# Fitting a minibinder to a winged helix regulator

How do you cover a surface where leucines and aromatic rings lie right beside charged side chains? Burying the first kind pays, while burying the second without a partner costs. That was the problem on this winged helix-turn-helix transcriptional regulator from a Leptospiraceae bacterium.

The target, possibly a single domain: MRPKRTDLSEGELDEVFHALADGTRRKMLQMMAAGPCRVGDFTEQFSITAPAISRHLRVLERSGLIRRTVTGRNHQISLRPNALLGIDQWLRQYSAFWEGNLDSLEKYVLKKKNTRK

The starting binder, four helices and 94 residues: SELREEVEEIEEQLGAIGRKAEVFYYGKLYKEGKLSEEKAREIIEEAIDLMAEKYGLSREEVREILKEVKEEFGFSESDLFTLLTYFIAVEVSQ

In silico complex, binder last:
């Protein structure tokens, strides 16, 4: 069973959640929230190679969460405006369904503990 | 002040969204058969460890309970996997 979508396609949701499911990419987005970044900022912060950072950036660009702006030799990488606003409602519906099932799981576990004592 | 507020709002959104993005993404990969056996095992074992700790049960007791829950709730394997992934997300955020 799936929550109803709001205004993002299934493919767009897939790409965004793929991008957000990685801790390094989430930290990269947090850095970009403070202002535009360059690849070097990420390599310094995460102590990983430039090719590895480039692969993360490719995933983030594909998701539509970031943009790259080139002025001469200067490559700036920043959050796209309103990148996160379009998925909030879908996530709330998705969460409510699974929170209900977690409550049921907990009740079941506690019932079983009581019958074993 | 306005820039500071915007940064704080984005950081809050990322925190709330990130915890749930992993649930959605890994649940979908599992259902489609695209999640590696190693990664699926890691998630299942982490959930079992967390449940055992939270409820004062052995890991084997947790496994037995999860078999019962799958049957009682009418869950597919992917439904159970998603429930466990969501359990981890809730427990780690606390």
């Amino acid at each position: 069973m799936r929550p109803k979508r709001t205004d993002l396609s299934e493919g767009e949701l897939d790409e965004v959640f793929h991008a957000l499911a990685d801790g390094t990419r989430r930290k990269m987005l947090q850095m970009m929230a403070a202002g535009p970044c360059r690849v070097g900022d990420f390599t310094e912060q995460f102590s990983i190679t430039a090719p590895a950072i480039s692969r993360h950036l490719r995933v983030l660009e594909r998701s539509g969460l970031i943009r790259r702006t080139v002025t001469g030799r200067n490559h700036q990488i920043s959050l796209r405006p309103n990148a996160l606003l379009g998925i909030d409602q879908w996530l709330r519906q998705y969460s409510a369904f699974w929170e209900g099932n977690l409550d049921s799981l907990e009740k079941y576990v506690l019932k079983k503990k009581n019958t074993r004592k | 002040s306005e820039l500071r507020e915007e940064v704080e709002e984005i950081e809050e959104q990322l925190g709330a969204i990130g915890r749930k993005a992993e649930v959605f993404y890994y649940g979908k990969l599992y259902k489609e058969g695209k999640l590696s056996e190693e990664k699926a095992r890691e998630i299942i074992e982490e959930a079992i460890d967390l449940m055992a700790e939270k409820y004062g049960l052995s890991r084997e007791e947790v496994r037995e309970i999860l078999k019962e829950v799958k049957e009682e709730f009418g869950f597919s394997e992917s439904d159970l996997f998603t429930l466990l992934t969501y359990f981890i997300a809730v427990e780690v955020s606390q």

Every structure and outcome here was computed, and nothing was measured. Each candidate was built on the baseline, the best design so far, and compared with it. Residues belong to the binder unless I label them as the target's.

## Helix 1 and the hydrophobic contacts

We began with E2L and E22Q. E2 had no steady partner, while E22 formed a salt bridge with target R26. The prediction: probably a neutral change. L2 reached target A33, and Q22 hydrogen-bonded to the backbone of target A21, perhaps offsetting the lost bridge.

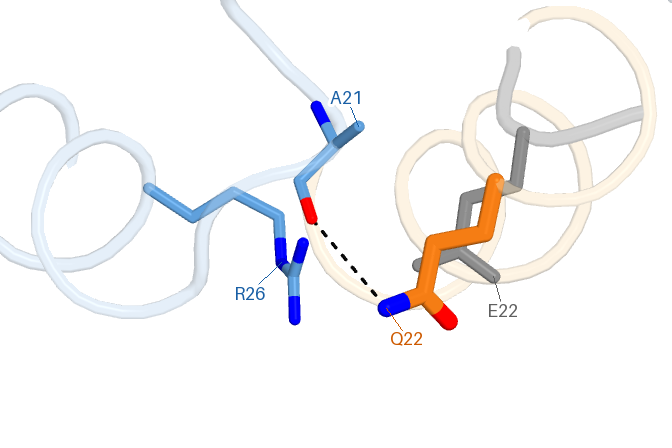
E22Q near target A21 and R26, with the old side chain gray, the new one orange and target residues blue. These views use one predicted model apiece and draw its polar contacts as dashes; some don't hold up in repeat predictions, and the text doesn't count them.

V7W and F87L changed residues resting on target A33 and A34, and on target L102, respectively. What they did to predicted binding was leave it as it was. W7 kept only target A33 and L87 still met target L102, so the large indole apparently added little.

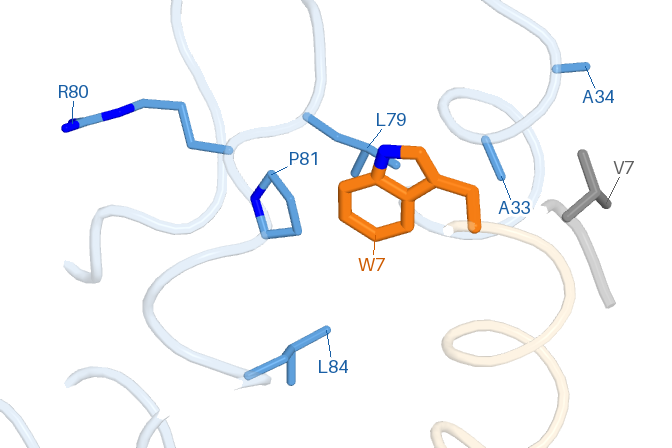
V7W beside target A33, A34 and L79.

Next came F73L and L83Y. F73 lay against target S104 and L105, and L83 against target W98, N101, L102 and L105. With these, predicted binding came out weaker. L73 moved to target Y108, and Y83 hydrogen-bonded to target N101 but left target W98 and L102, plausibly a poor trade for nonpolar burial.

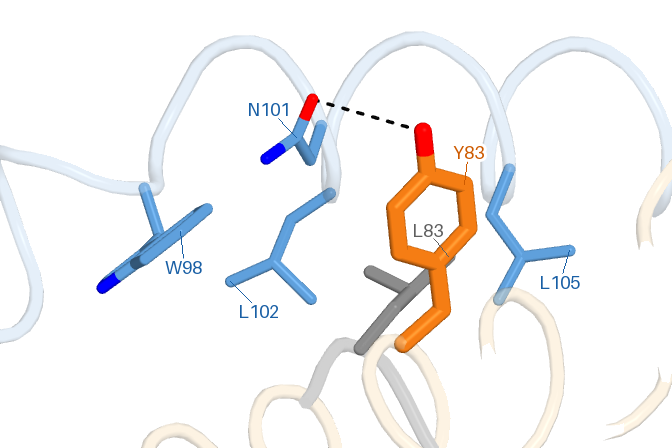
L83Y among target W98, N101, L102 and L105.

L14F, I17L and T82I altered contacts with target L29, Q30 and L84, target L84 and L91, and target W98, respectively. The computed verdict: probably a worse binder. F14 and I82 kept those partners, while L17 exchanged target L84 for I87. Shape may have mattered more than added hydrophobicity.

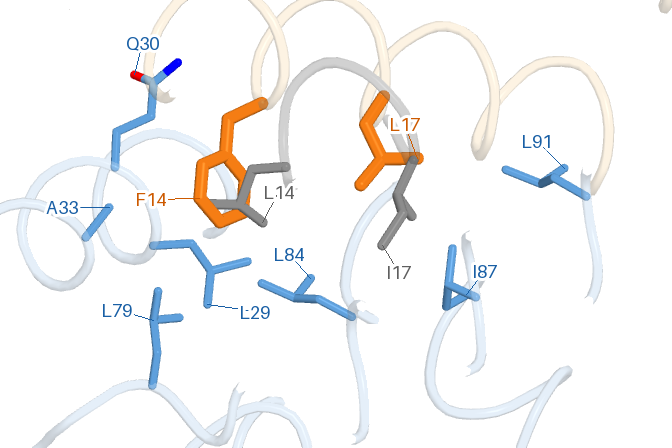
L14F and I17L against target L29, Q30, L84, I87 and L91.

E2L returned with I10L and Y55W. I10 touched target A33 and L79; Y55 hydrogen-bonded to target E106 and lay along target V109 and L110. These mutations left predicted binding unchanged. L10 shifted toward target L84, and W55 lost that hydrogen bond but reached target L105, seemingly an even exchange.

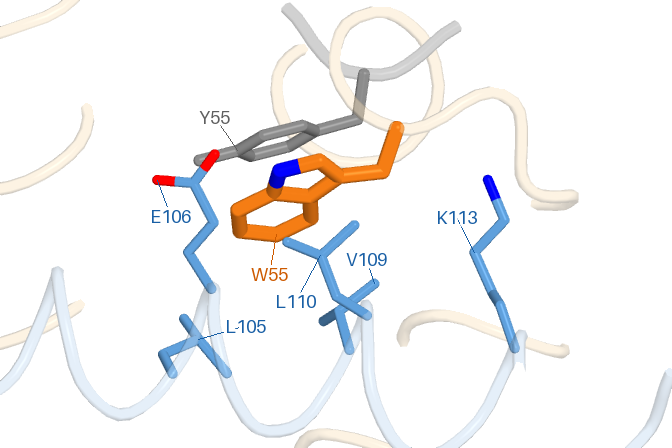
Y55W near target L105, E106, V109, L110 and K113.

## Around target R26 and Q30

Then came L14I, G15E and E22Q. L14 sat on target L29, Q30 and L84, G15 had no partner, and E22 paired with target R26. Binding was predicted to come out stronger, and this candidate became the baseline. I14 added contact with target R26, and E15 took over the salt bridge. Since E22Q had appeared in a neutral candidate, I suspect the other two, though neither was isolated.

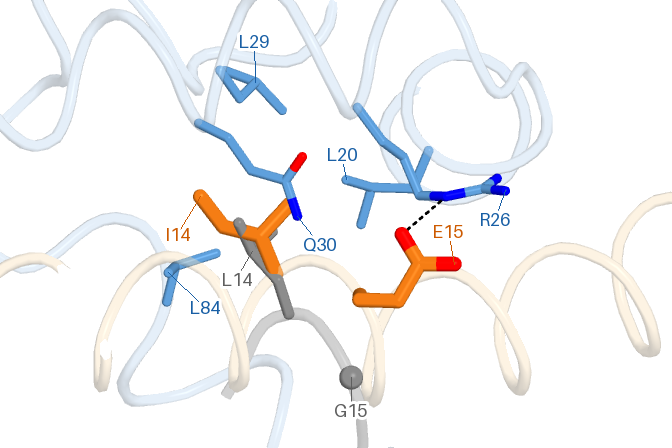
L14I and G15E near target R26, L29, Q30 and L84.

I14N, E61Y and E64Y replaced that isoleucine and the glutamates paired with target R116. The prediction: probably a worse binder. N14 hydrogen-bonded to target R26 but abandoned target L29 and L84, the salt bridges vanished, and V7 and I10 left target A33. A polar amide likely suited the leucine patch poorly.

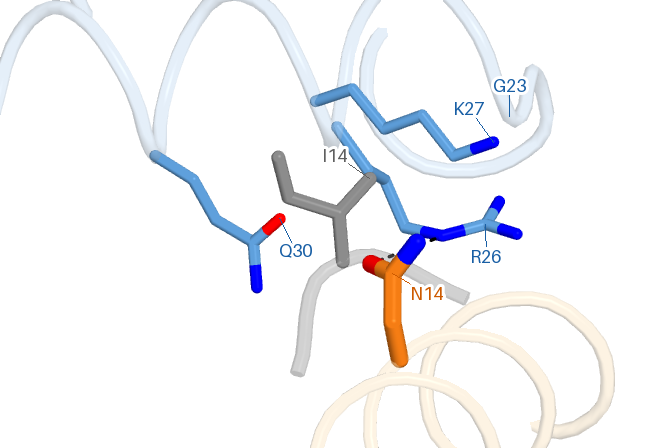
I14N near target R26, K27 and Q30, with the old binder laid onto the new pose.

In the candidate with E11Q and G27A, the old glutamate had hydrogen-bonded to target Q30 and the glycine had no partner. Their predicted effect was to strengthen binding, and both entered the baseline. Q11 gained a hydrogen bond to the backbone of target Q30, which an amide can donate and a carboxylate cannot. A27 made no steady contact but may have steadied the helix.

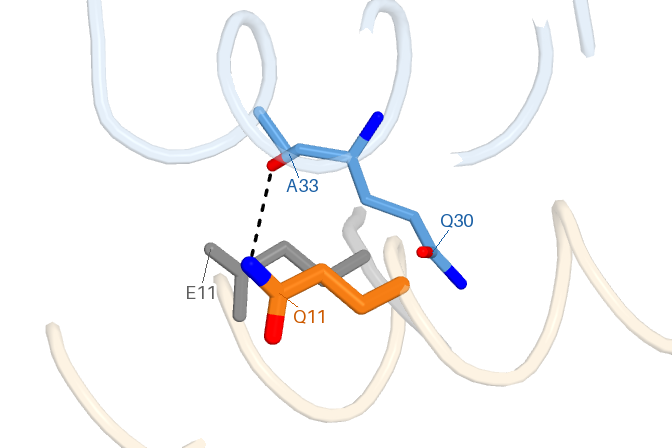
E11Q beside target Q30 and A33.

## The aromatic patch and the target's C-terminal stretch

K20R came with Y55W. K20 rested on target L91 and S95, and Y55 still hydrogen-bonded to target E106. Predicted binding came out about equal to the baseline. R20 only grazed target D88 and S95, while W55 again traded its hydrogen bond for target L105, suggesting that either ring could serve.

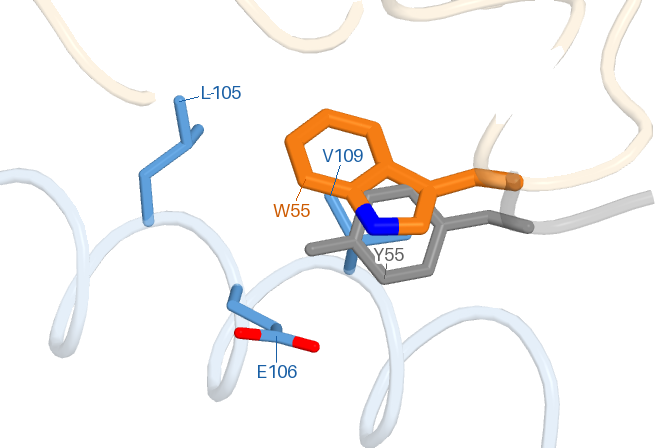
Y55W against target L105, E106 and V109.

Next were Q11N, F24I and L83F. Q11 hydrogen-bonded to target Q30, F24 nestled among target F17, L91, Y94 and W98, and L83 met target W98, N101 and L102. Computationally, this was probably a worse binder. N11 lost its hydrogen bonds, and I24 gained target W90 but lost L91 and W98. F83 kept its partners, so the shorter side chains seemed likelier causes.

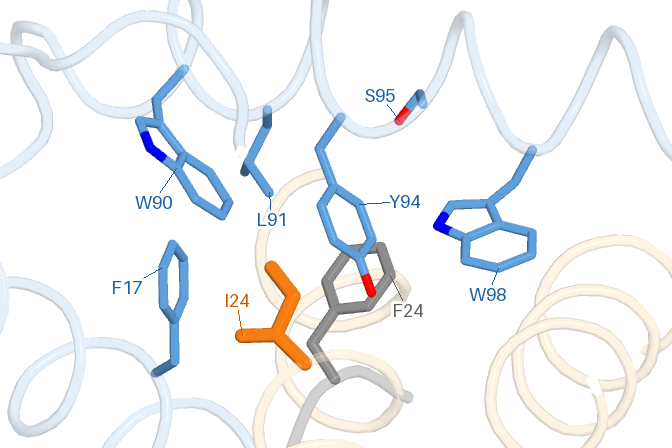
F24I among target F17, W90, L91, Y94 and W98.

Y25H, T82R and F87L changed residues lying on target F17, H18 and A21, on target W98, and on target L102, respectively. What they did to modelled binding was weaken it. H25 no longer reached target F17, and although R82 hydrogen-bonded to target Y94, F24 lost target W98. Thinner aromatic packing was a plausible cause.

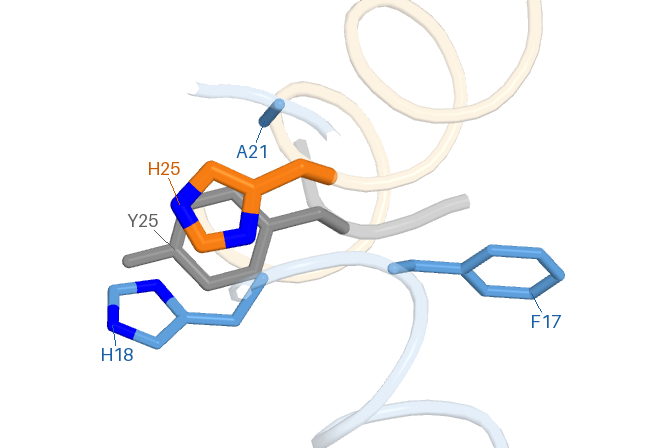
Y25H beside target F17, H18 and A21.

M51P and E61D replaced a methionine on target L105 and a glutamate paired with target R116. With them, predicted binding fell below the baseline. D61 kept the salt bridge, but P51 lost contact, and F73 also left target L105. Proline, lacking a backbone NH, may have distorted helix 2.

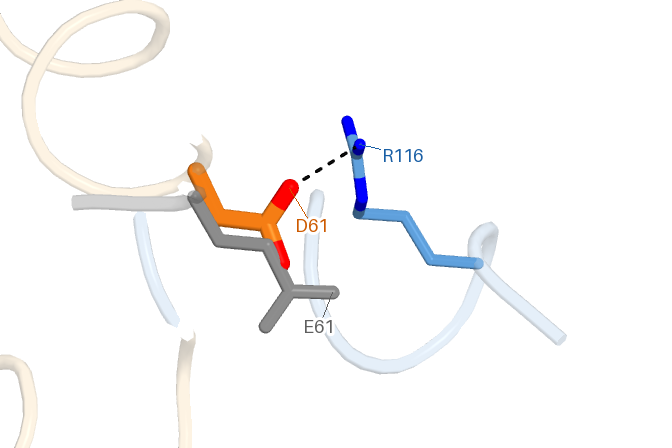
E61D with target R116.

## Helix 4 and the edges of the site

T85A and S93T changed helix 4 residues with no steady target contact. The prediction: probably a better binder, so both joined the baseline. Neither new residue engaged the target, and R19 drew near the like-charged target R26. The contacts did not explain this gain.

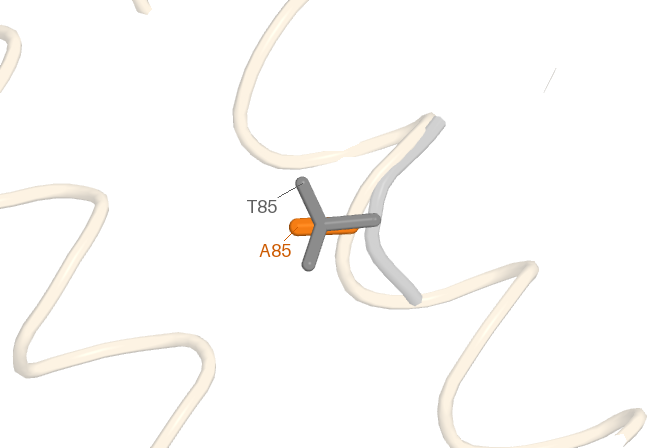
T85A, with no target residue close enough to draw.

Then came V7A, K54E and Y86F. V7 covered target A33 and A34, K54 paired with target E106, and Y86 hydrogen-bonded to target S95 and E99. Together they weakened predicted binding greatly. A7 barely reached its partners, E54 lost the salt bridge, and F86 lost the hydrogen bonds along with target L102. Any of these losses could have contributed.

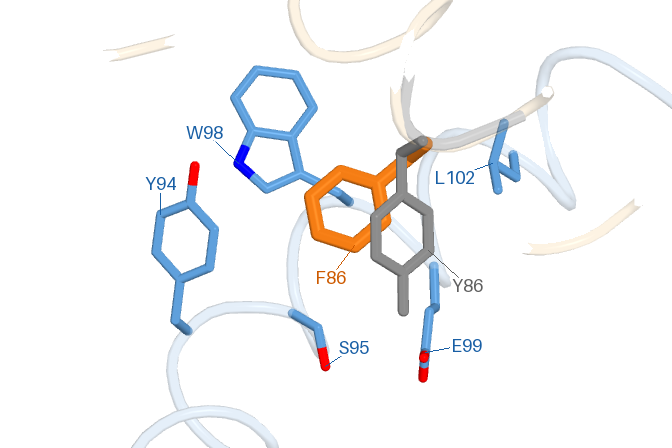
Y86F near target Y94, S95, W98, E99 and L102.

Q11Y and R19V replaced the amide bonded to target Q30 and the arginine near target R26. Predicted binding came out far weaker. Y11 touched target Q30 without hydrogen bonds, and V7 and I10 slipped off target A33. Losing that anchoring apparently outweighed any relief of charge repulsion.

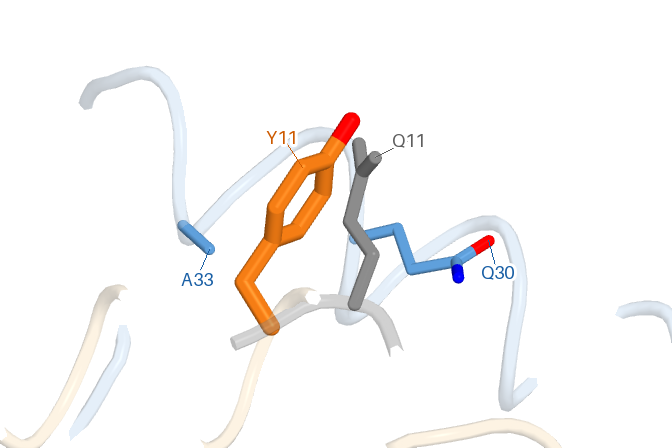
Q11Y beside target Q30 and A33.

K20A, L83Q and F87L altered contacts with target L91, with target W98, N101 and L102, and with target L102, respectively. The computed verdict: probably a much worse binder. A20 lost contact, Q83 and L87 only brushed the target, and F75 left target W98. F87L had been tolerated in one earlier candidate, so I suspect the polar glutamine in this hydrophobic cluster, though it was not isolated.

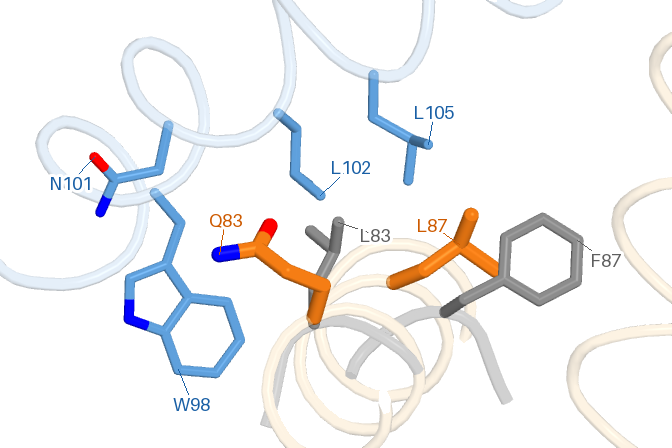
L83Q and F87L facing target W98, N101, L102 and L105.

I48V and D79E changed a residue with no steady partner and one that grazed target W98. Predicted binding stayed about the same. V48 remained out of contact, and the longer E79 settled against target W98, apparently adding little.

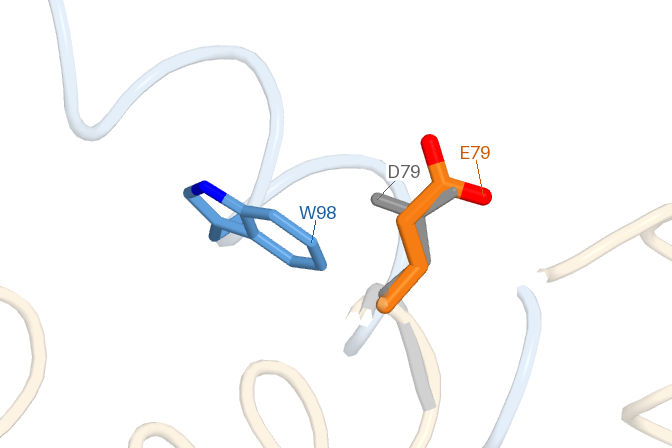
D79E beside target W98.

## The whole interface

The best design carried E11Q, L14I, G15E, E22Q, G27A, T85A and S93T. It was predicted to bind far better than the start, with a confidently modelled interface.

Its sequence: SELREEVEEIQEQIEAIGRKAQVFYYAKLYKEGKLSEEKAREIIEEAIDLMAEKYGLSREEVREILKEVKEEFGFSESDLFTLLAYFIAVEVTQ

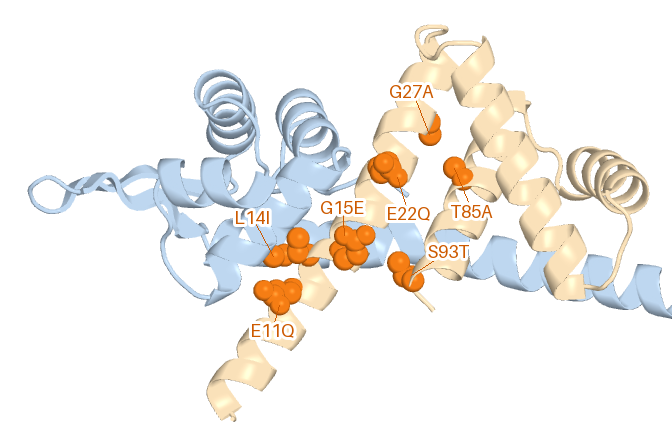
The final complex, with the target pale blue, the binder pale orange and side chains that differ from the start as orange spheres.

So what did this target want? Mutations always came in groups, so the single-position lessons are inferences. Along helix 1, the predictions favored nonpolar residues at 7 and 10 against target A33, and isoleucines at 14 and 17 over the leucine patch around target L84. They favored glutamine at 11 for target Q30, an acid at 15 for target R26, and large rings at 24 and 25 around target F17.

Further along, they favored hydrophobic residues at 51, 73, 83 and 87 over target W98 through L105, leucine in particular at 83, and either tyrosine or tryptophan at 55. The preferred polar partners were K54 for target E106, Y86 for target S95 and E99, and acids facing target K112 and R116.

They argued against polar side chains at 14 or 83, smaller ones at 7, 24 or 25, asparagine or tyrosine at 11, and proline within helix 2. Here, a new hydrogen bond did not appear to repay lost hydrophobic packing at the heart of the site.